Scientist: The target is 2-amino-4-hydroxy-6-hydroxymethyldihydropteridine pyrophosphokinase from Oceanospirillales, possibly a single domain of it.

Target sequence: MNYYLISLGSNINADEFLPKALNLINSDYDIISYSHVLQNPACGEYFKSPFHNQLLLLKSSQENKQLKKVFEEFEIQLGREGKSPERKYKDRTIDIDILSQAKTPLEALAIPLTEPYNQRLMNDWQLPTFS

The binder is a nanobody, numbered sequentially along its chain, and its starting design is the first reference.

Starting binder sequence: QVQLVESVGGLVQPGDSLRLSCAASGPTFSNYLIAWFRQVPGKEREFVSHIDVIGRTKYADSVEGRFTISRDSAKRTVYLQMNTLAPEDTAAYYCAALSGYFAGLDSPEYYESWGQGTLVTVSS

Every structure here is a computed model, and every outcome is a prediction drawn from how good the modelled interface looks, not a measurement. The first variant carries one edit in CDR3, S99G. How does it do?

Colleague: It ranks far higher than the starting design and becomes the reference. That is surprising from the contacts at this position. In the starting design, the binder's S99 packs against the target's H36 and its side chain hydrogen-bonds to the backbone of V37. G99 has no side chain to do either, and only grazes S35 and H36. Elsewhere in CDR3, F102 gains packing on the target's L127, and Y110 trades its packing on Q126 for a hydrogen bond from its own backbone to that residue. Those shifts may contribute, but the contacts don't really explain so large a gain.

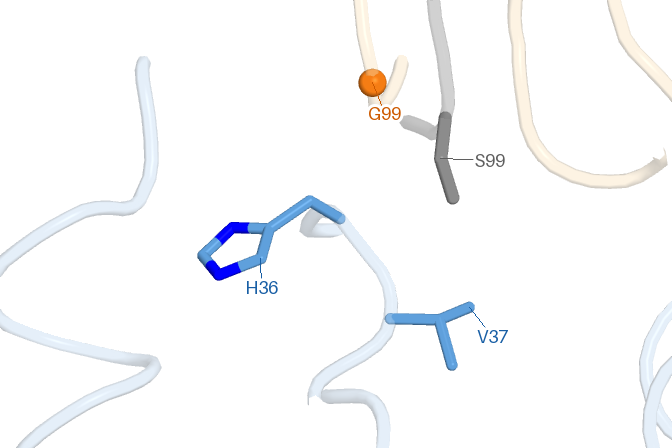
S99G in close-up, with the old side chain in gray, the new residue in orange and the target's H36 and V37 in blue. Each close-up shows one of several predicted models, with close polar atoms joined by dashes; the text follows the consensus of the predictions, so the two can differ.

Scientist: Next is a single edit in CDR1, N31E. What happens?

Colleague: The variant ranks lower, so the reference keeps N31. In the reference, that asparagine packs on the target's V37. E31 makes no steady contact with the target at all, and F102 loses its packing on L127. The target's D15 lies close to this part of CDR1, so a likely reason is that a second negative charge is unwelcome beside it.

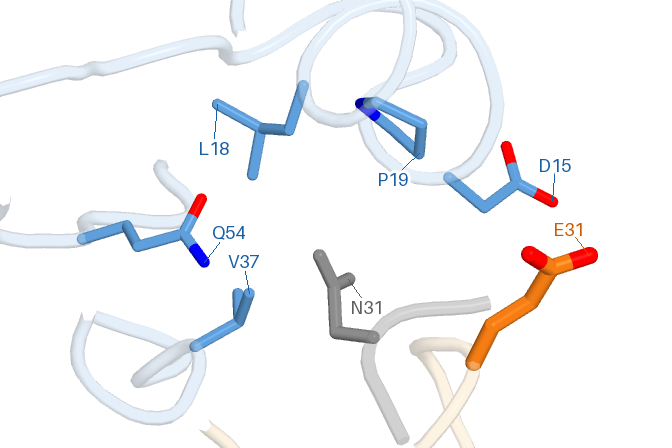
N31E in close-up, with the target's D15, L18, P19, V37 and Q54.

Scientist: What about the opposite charge there, together with two other edits? This variant has S30G and N31R in CDR1, and Y110S in CDR3.

Colleague: Predicted affinity is far lower, and the reference stands. R31 does find partners: a salt bridge with the target's D15, packing on V37 and a hydrogen bond to H52. The other two positions lose theirs. S30 had a side-chain hydrogen bond to the backbone of D15, while G30 merely brushes D15 and P19. Y110 had its backbone hydrogen bond to Q126, and S110 has no steady contact. V53 also loses its backbone hydrogen bond to Y34. The losses may outweigh what the arginine gains, but with three edits together none can be singled out.

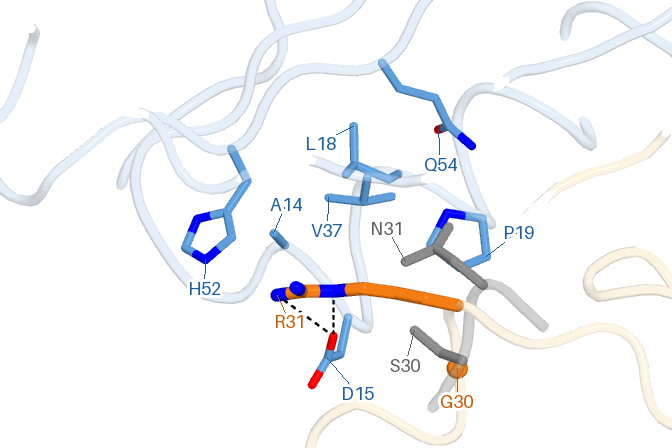
S30G and N31R in close-up, with the target's A14, D15, L18, P19, V37, H52 and Q54.

Scientist: Now one edit in each loop: S30Y in CDR1, I54D in CDR2 and Y101F in CDR3.

Colleague: This one underperforms the reference in silico by a wide margin, and the model finds no placement it can trust, so there are no new contacts to read. What is at stake is clear from the reference. S30 bonds to the backbone of the target's D15. I54 packs on L22, N23 and N26. Y101 packs on Y34 and makes backbone hydrogen bonds to S33 and Y34. The charge of D54 is a plausible problem where a greasy side chain had been packing, but this variant can't separate it from the other two edits.

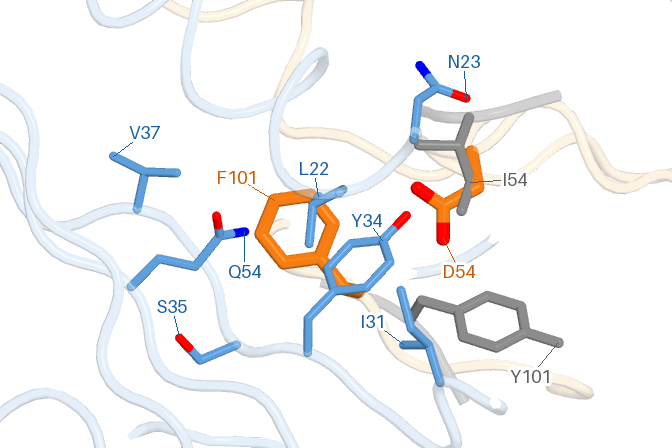
I54D and Y101F laid onto the earlier design's pose, with the target's L22, N23, I31, Y34, S35, V37 and Q54.

Scientist: Another trio: T28S and N31Y in CDR1, with S107E in CDR3.

Colleague: It ranks higher, and all three edits carry forward into the new reference. The visible change is at position 31. N31 packed only on the target's V37, whereas Y31 packs on A14, D15, L18, V37 and H52. It also hydrogen-bonds to the backbone of D15 and to H52. T28 had only grazed D15, and S28 has no steady contact. Position 107 touches nothing steadily before or after. The large, aromatic tyrosine, which can also hydrogen-bond, is the likeliest source of the gain, though the edits were not tested apart here.

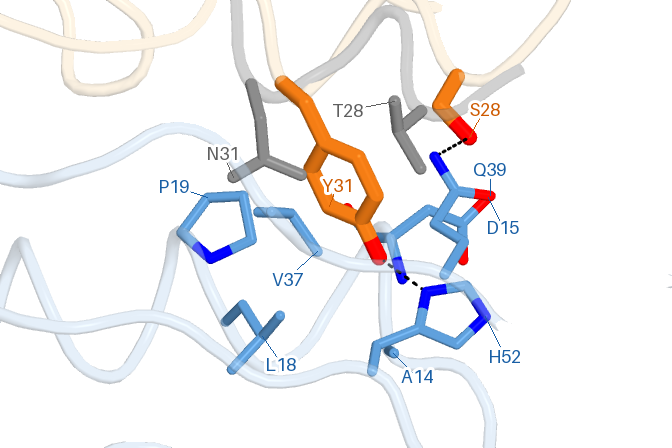
T28S and N31Y in close-up, with the target's A14, D15, L18, P19, V37, Q39 and H52.

Scientist: Against that reference, a single CDR3 edit: Y101L.

Colleague: Predicted affinity is far lower, so Y101 stays. The backbone hydrogen bonds to the target's S33 and Y34 survive the edit, so they can't account for the drop. The side chain's packing changes from I32 and Y34 to S33 and Y34. Farther off, R56 loses a hydrogen bond to N26 and F102 loses its packing on P128, while F102 gains W125 and A103 gains P128. The loss of the aromatic ring is the probable cause, as leucine is smaller and offers no ring to lay against the strand.

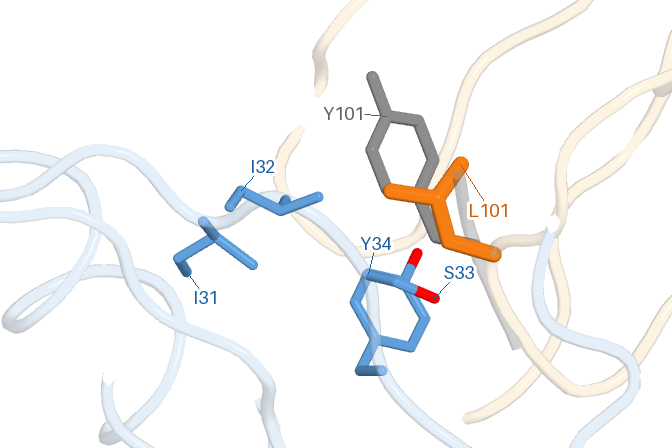
Y101L in close-up, with the target's I31, I32, S33 and Y34.

Scientist: Back to position 99 in CDR3, with a small step up in size: G99A.

Colleague: It ranks about level with the reference, which therefore keeps G99. A99 packs on the target's H36, where glycine only grazed S35 and H36. Meanwhile Y31 loses its hydrogen bond to H52. One methyl group's worth of packing seems to buy little, and the lost bond may cancel it.

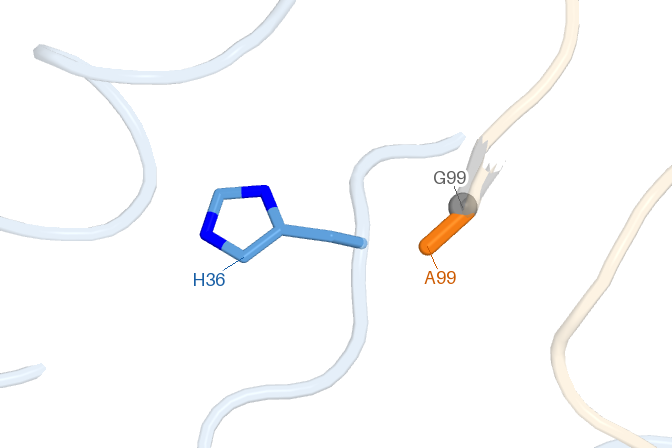
G99A in close-up, with the target's H36.

Scientist: Then three edits at once: S30G and Y31L in CDR1, and G99S in CDR3.

Colleague: The variant is predicted to impair binding severely, and the reference is unchanged. S99 recovers its packing on the target's H36 and its hydrogen bond to the backbone of V37. In CDR1, however, G30 gives up the bond to the backbone of D15. L31 packs on D15, L18, P19 and V37, but it loses A14 and H52 and both of tyrosine's hydrogen bonds. Leucine has no polar group to replace them, which may be part of the damage. How much each edit costs stays open.

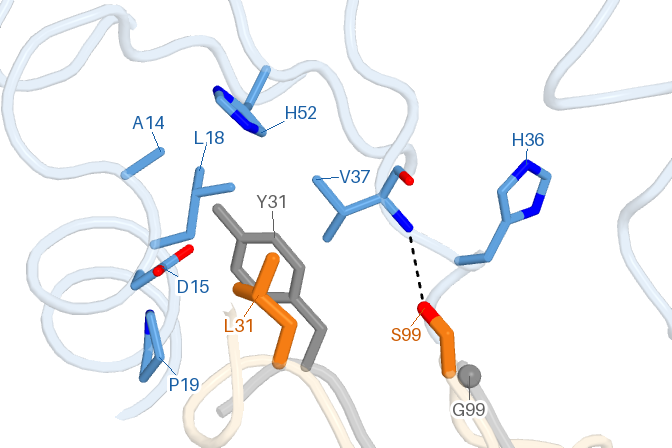
Y31L and G99S in close-up, with the target's A14, D15, L18, P19, H36, V37 and H52.

Scientist: Another set spans all three loops: Y31Q in CDR1, R56H in CDR2 and F102Y in CDR3.

Colleague: It ranks far lower, again without a placement the model trusts. The reference keeps Y31, with its broad packing around the target's D15 and its hydrogen bonds. It also keeps R56, which hydrogen-bonds to N26, and F102, which packs on Q126, L127 and P128. With no reliable pose, the contacts can't say which replacement does the harm.

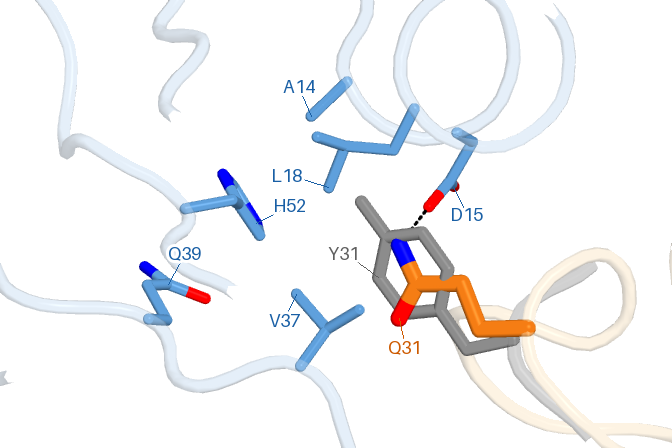
Y31Q in close-up, with the target's A14, D15, L18, V37, Q39 and H52.

Scientist: And D52V with I54N, both in CDR2, plus F102S in CDR3?

Colleague: That combination also falls far below the reference in silico, and its pose is equally unreliable. The reference has D52 hydrogen-bonded to the target's Y34, I54 packed on L22, N23 and N26, and F102 packed on Q126, L127 and P128. The edits put a greasy residue in place of a charged one, and polar residues in place of two greasy ones. Such swaps could well undo those contacts, but the blame can't be divided among them.

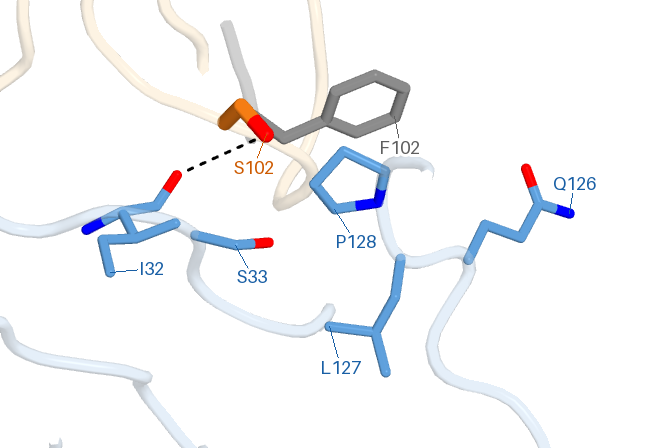
F102S in close-up, with the target's I32, S33, Q126, L127 and P128.

Scientist: Y110S appeared earlier in a group. What does it do by itself?

Colleague: Alone, it ranks lower, and Y110 stays in the reference. The tyrosine's backbone hydrogen bond to the target's Q126 disappears, and S110 has no steady contact. R56 also loses its bond to N26, and F102 its packing on P128. Y31 gains a bond to the backbone of A14 and A103 gains packing on P128, which evidently isn't enough. Serine could make the same backbone bond in principle, so the much smaller side chain may simply hold this stretch of CDR3 less well.

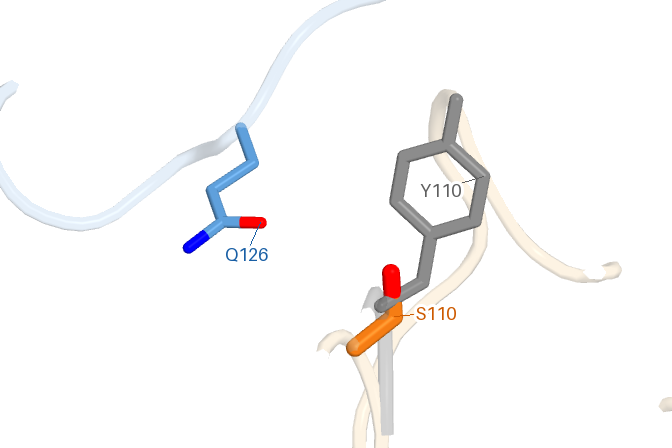
Y110S in close-up, with the target's Q126.

Scientist: Position 99 again, now with a large aromatic: G99Y.

Colleague: Predicted affinity drops far below that of the reference, and the model can't place the variant with confidence. G99 only skims the target's S35 and H36. Tyrosine is probably too bulky for the room available there, though without a dependable pose that remains a guess.

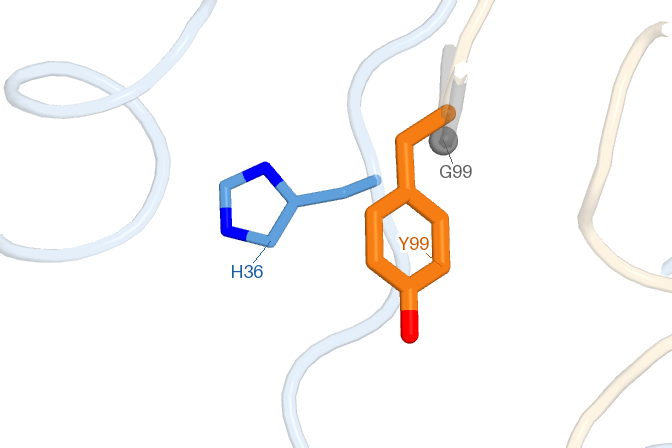
G99Y in close-up, with the target's H36.

Scientist: And a side chain that is polar and flexible, G99Q?

Colleague: This one outperforms the reference in silico and replaces it. Q99 packs on the target's H36, and its side chain hydrogen-bonds to the backbone of V37. Glycine did neither. A mid-sized polar side chain can plausibly reach both partners without a bulky ring. S99 made the same kinds of contact in the starting design, though, so these contacts alone don't explain why glutamine does well.

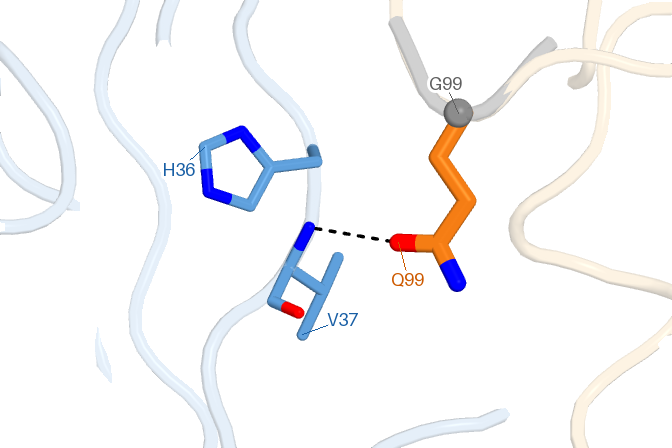
G99Q in close-up, with the target's H36 and V37.

Scientist: With Q99 in place, what does Y31L do as the only edit?

Colleague: It ranks lower, so Y31 remains. L31 still packs on the target's D15, P19 and V37, but it loses A14, L18 and H52. It also loses the hydrogen bonds to D15, to that residue's backbone and to H52. V53 and R56 each lose a hydrogen bond as well. There are gains, including a bond from S28 to D15 and packing of Y110 on Q126, yet they don't make up the difference. Leucine's inability to hydrogen-bond is the simplest explanation.

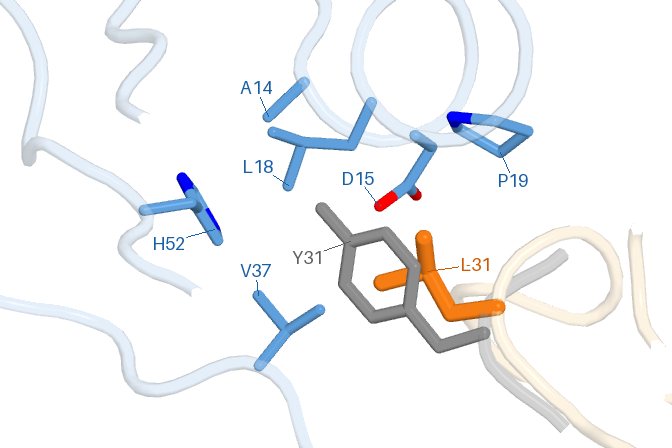
Y31L in close-up, with the target's A14, D15, L18, P19, V37 and H52.

Scientist: Now S28T in CDR1, with Q99S and Y110S in CDR3.

Colleague: The variant ranks far lower, and the reference keeps all three of its residues. S99 makes the same listed contacts as Q99, with H36 and the backbone of V37. T28 only grazes the target's Q39, much as S28 only grazed D15. S110 loses the backbone bond to Q126, and hydrogen bonds made by Y31, V53 and R56 go too. Y110S lowered the ranking by itself in the earlier G99 design, so it may well contribute here, but the rest can't be apportioned.

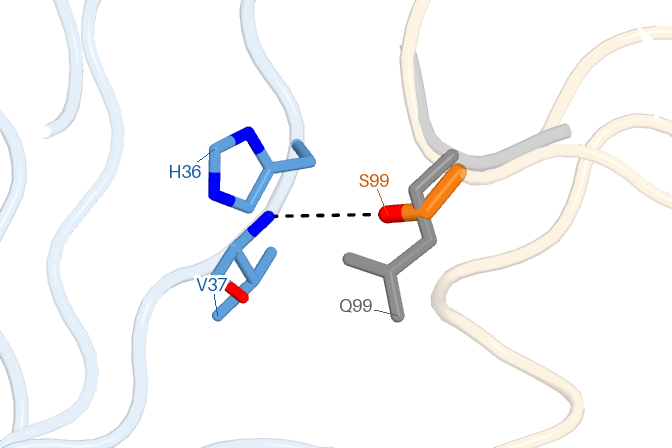
Q99S in close-up, with the target's H36 and V37.

Scientist: A single CDR2 edit, I54E?

Colleague: It is predicted to impair binding badly, and the model has no pose it trusts. I54 stays, packed on the target's L22, N23 and N26. This time the edit stands alone, so the drop belongs to it. A charged side chain probably pays too much to sit where isoleucine packs.

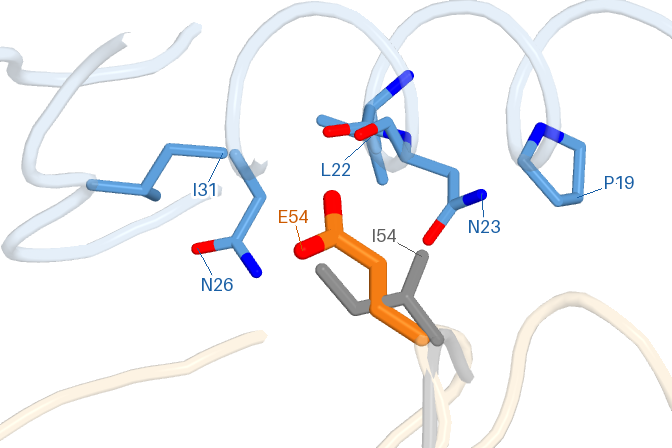
I54E laid onto the earlier design's pose, with the target's P19, L22, N23, N26 and I31.

Scientist: And D52I, also in CDR2?

Colleague: Predicted affinity is lower, and D52 is retained. The aspartate's hydrogen bond to the target's Y34 is gone, and I52 barely meets that residue. V53 loses its packing on Y34, and F102 loses L127 and P128. New hydrogen bonds from S28 and Y31 don't compensate. Isoleucine can't hydrogen-bond through its side chain, which fits the result.

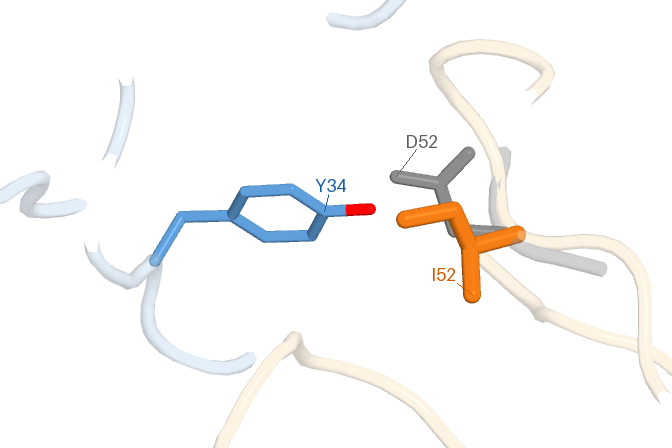
D52I in close-up, with the target's Y34.

Scientist: So which design stands as the overall best?

Colleague: The one carrying T28S, N31Y, S99Q and S107E. It ranks far higher than the starting design, and its modelled interface is confident.

Final binder sequence: QVQLVESVGGLVQPGDSLRLSCAASGPSFSYYLIAWFRQVPGKEREFVSHIDVIGRTKYADSVEGRFTISRDSAKRTVYLQMNTLAPEDTAAYYCAALQGYFAGLDEPEYYESWGQGTLVTVSS

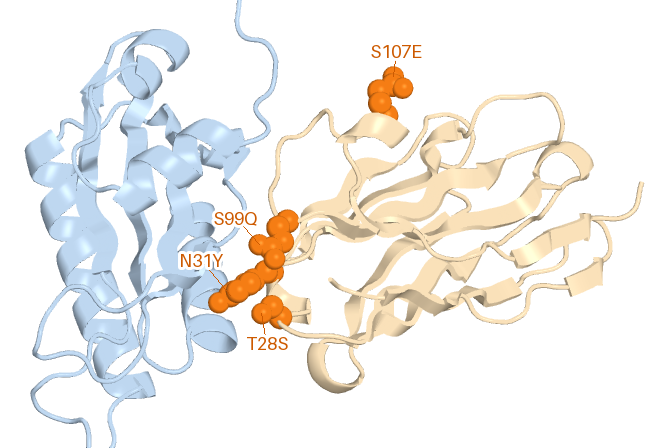
The whole final complex, with the target in pale blue, the binder in pale orange and the side chains that differ from the start as orange spheres.

Scientist: What does this target want from a binder, then?

Colleague: The predictions favor a large aromatic that can also hydrogen-bond at binder position 31, facing the target's D15, V37 and H52. Y31 fits that description, while glutamate and leucine each rank lower when tested alone. In CDR2, they favor a greasy I54 against L22, N23 and N26, and a D52 that can hydrogen-bond to Y34. A negative charge at 54 is the clearest thing to avoid there.

Scientist: And CDR3?

Colleague: Keep Y101 for its aromatic packing on the target's Y34, since leucine costs a great deal even with the backbone bonds intact. Keep Y110 too, as serine there ranks lower. At 99, glutamine is the best choice tried, glycine and alanine are about equal, and tyrosine is far worse. Glycine also far outranks serine in the starting design, for reasons the contacts leave unclear.

Scientist: What remains open?

Colleague: S30, R56 and F102 all make contacts worth preserving, but their replacements were only tried alongside other edits, so their individual importance is unproven. The same goes for any benefit from S28 or E107, which touch the target little or not at all.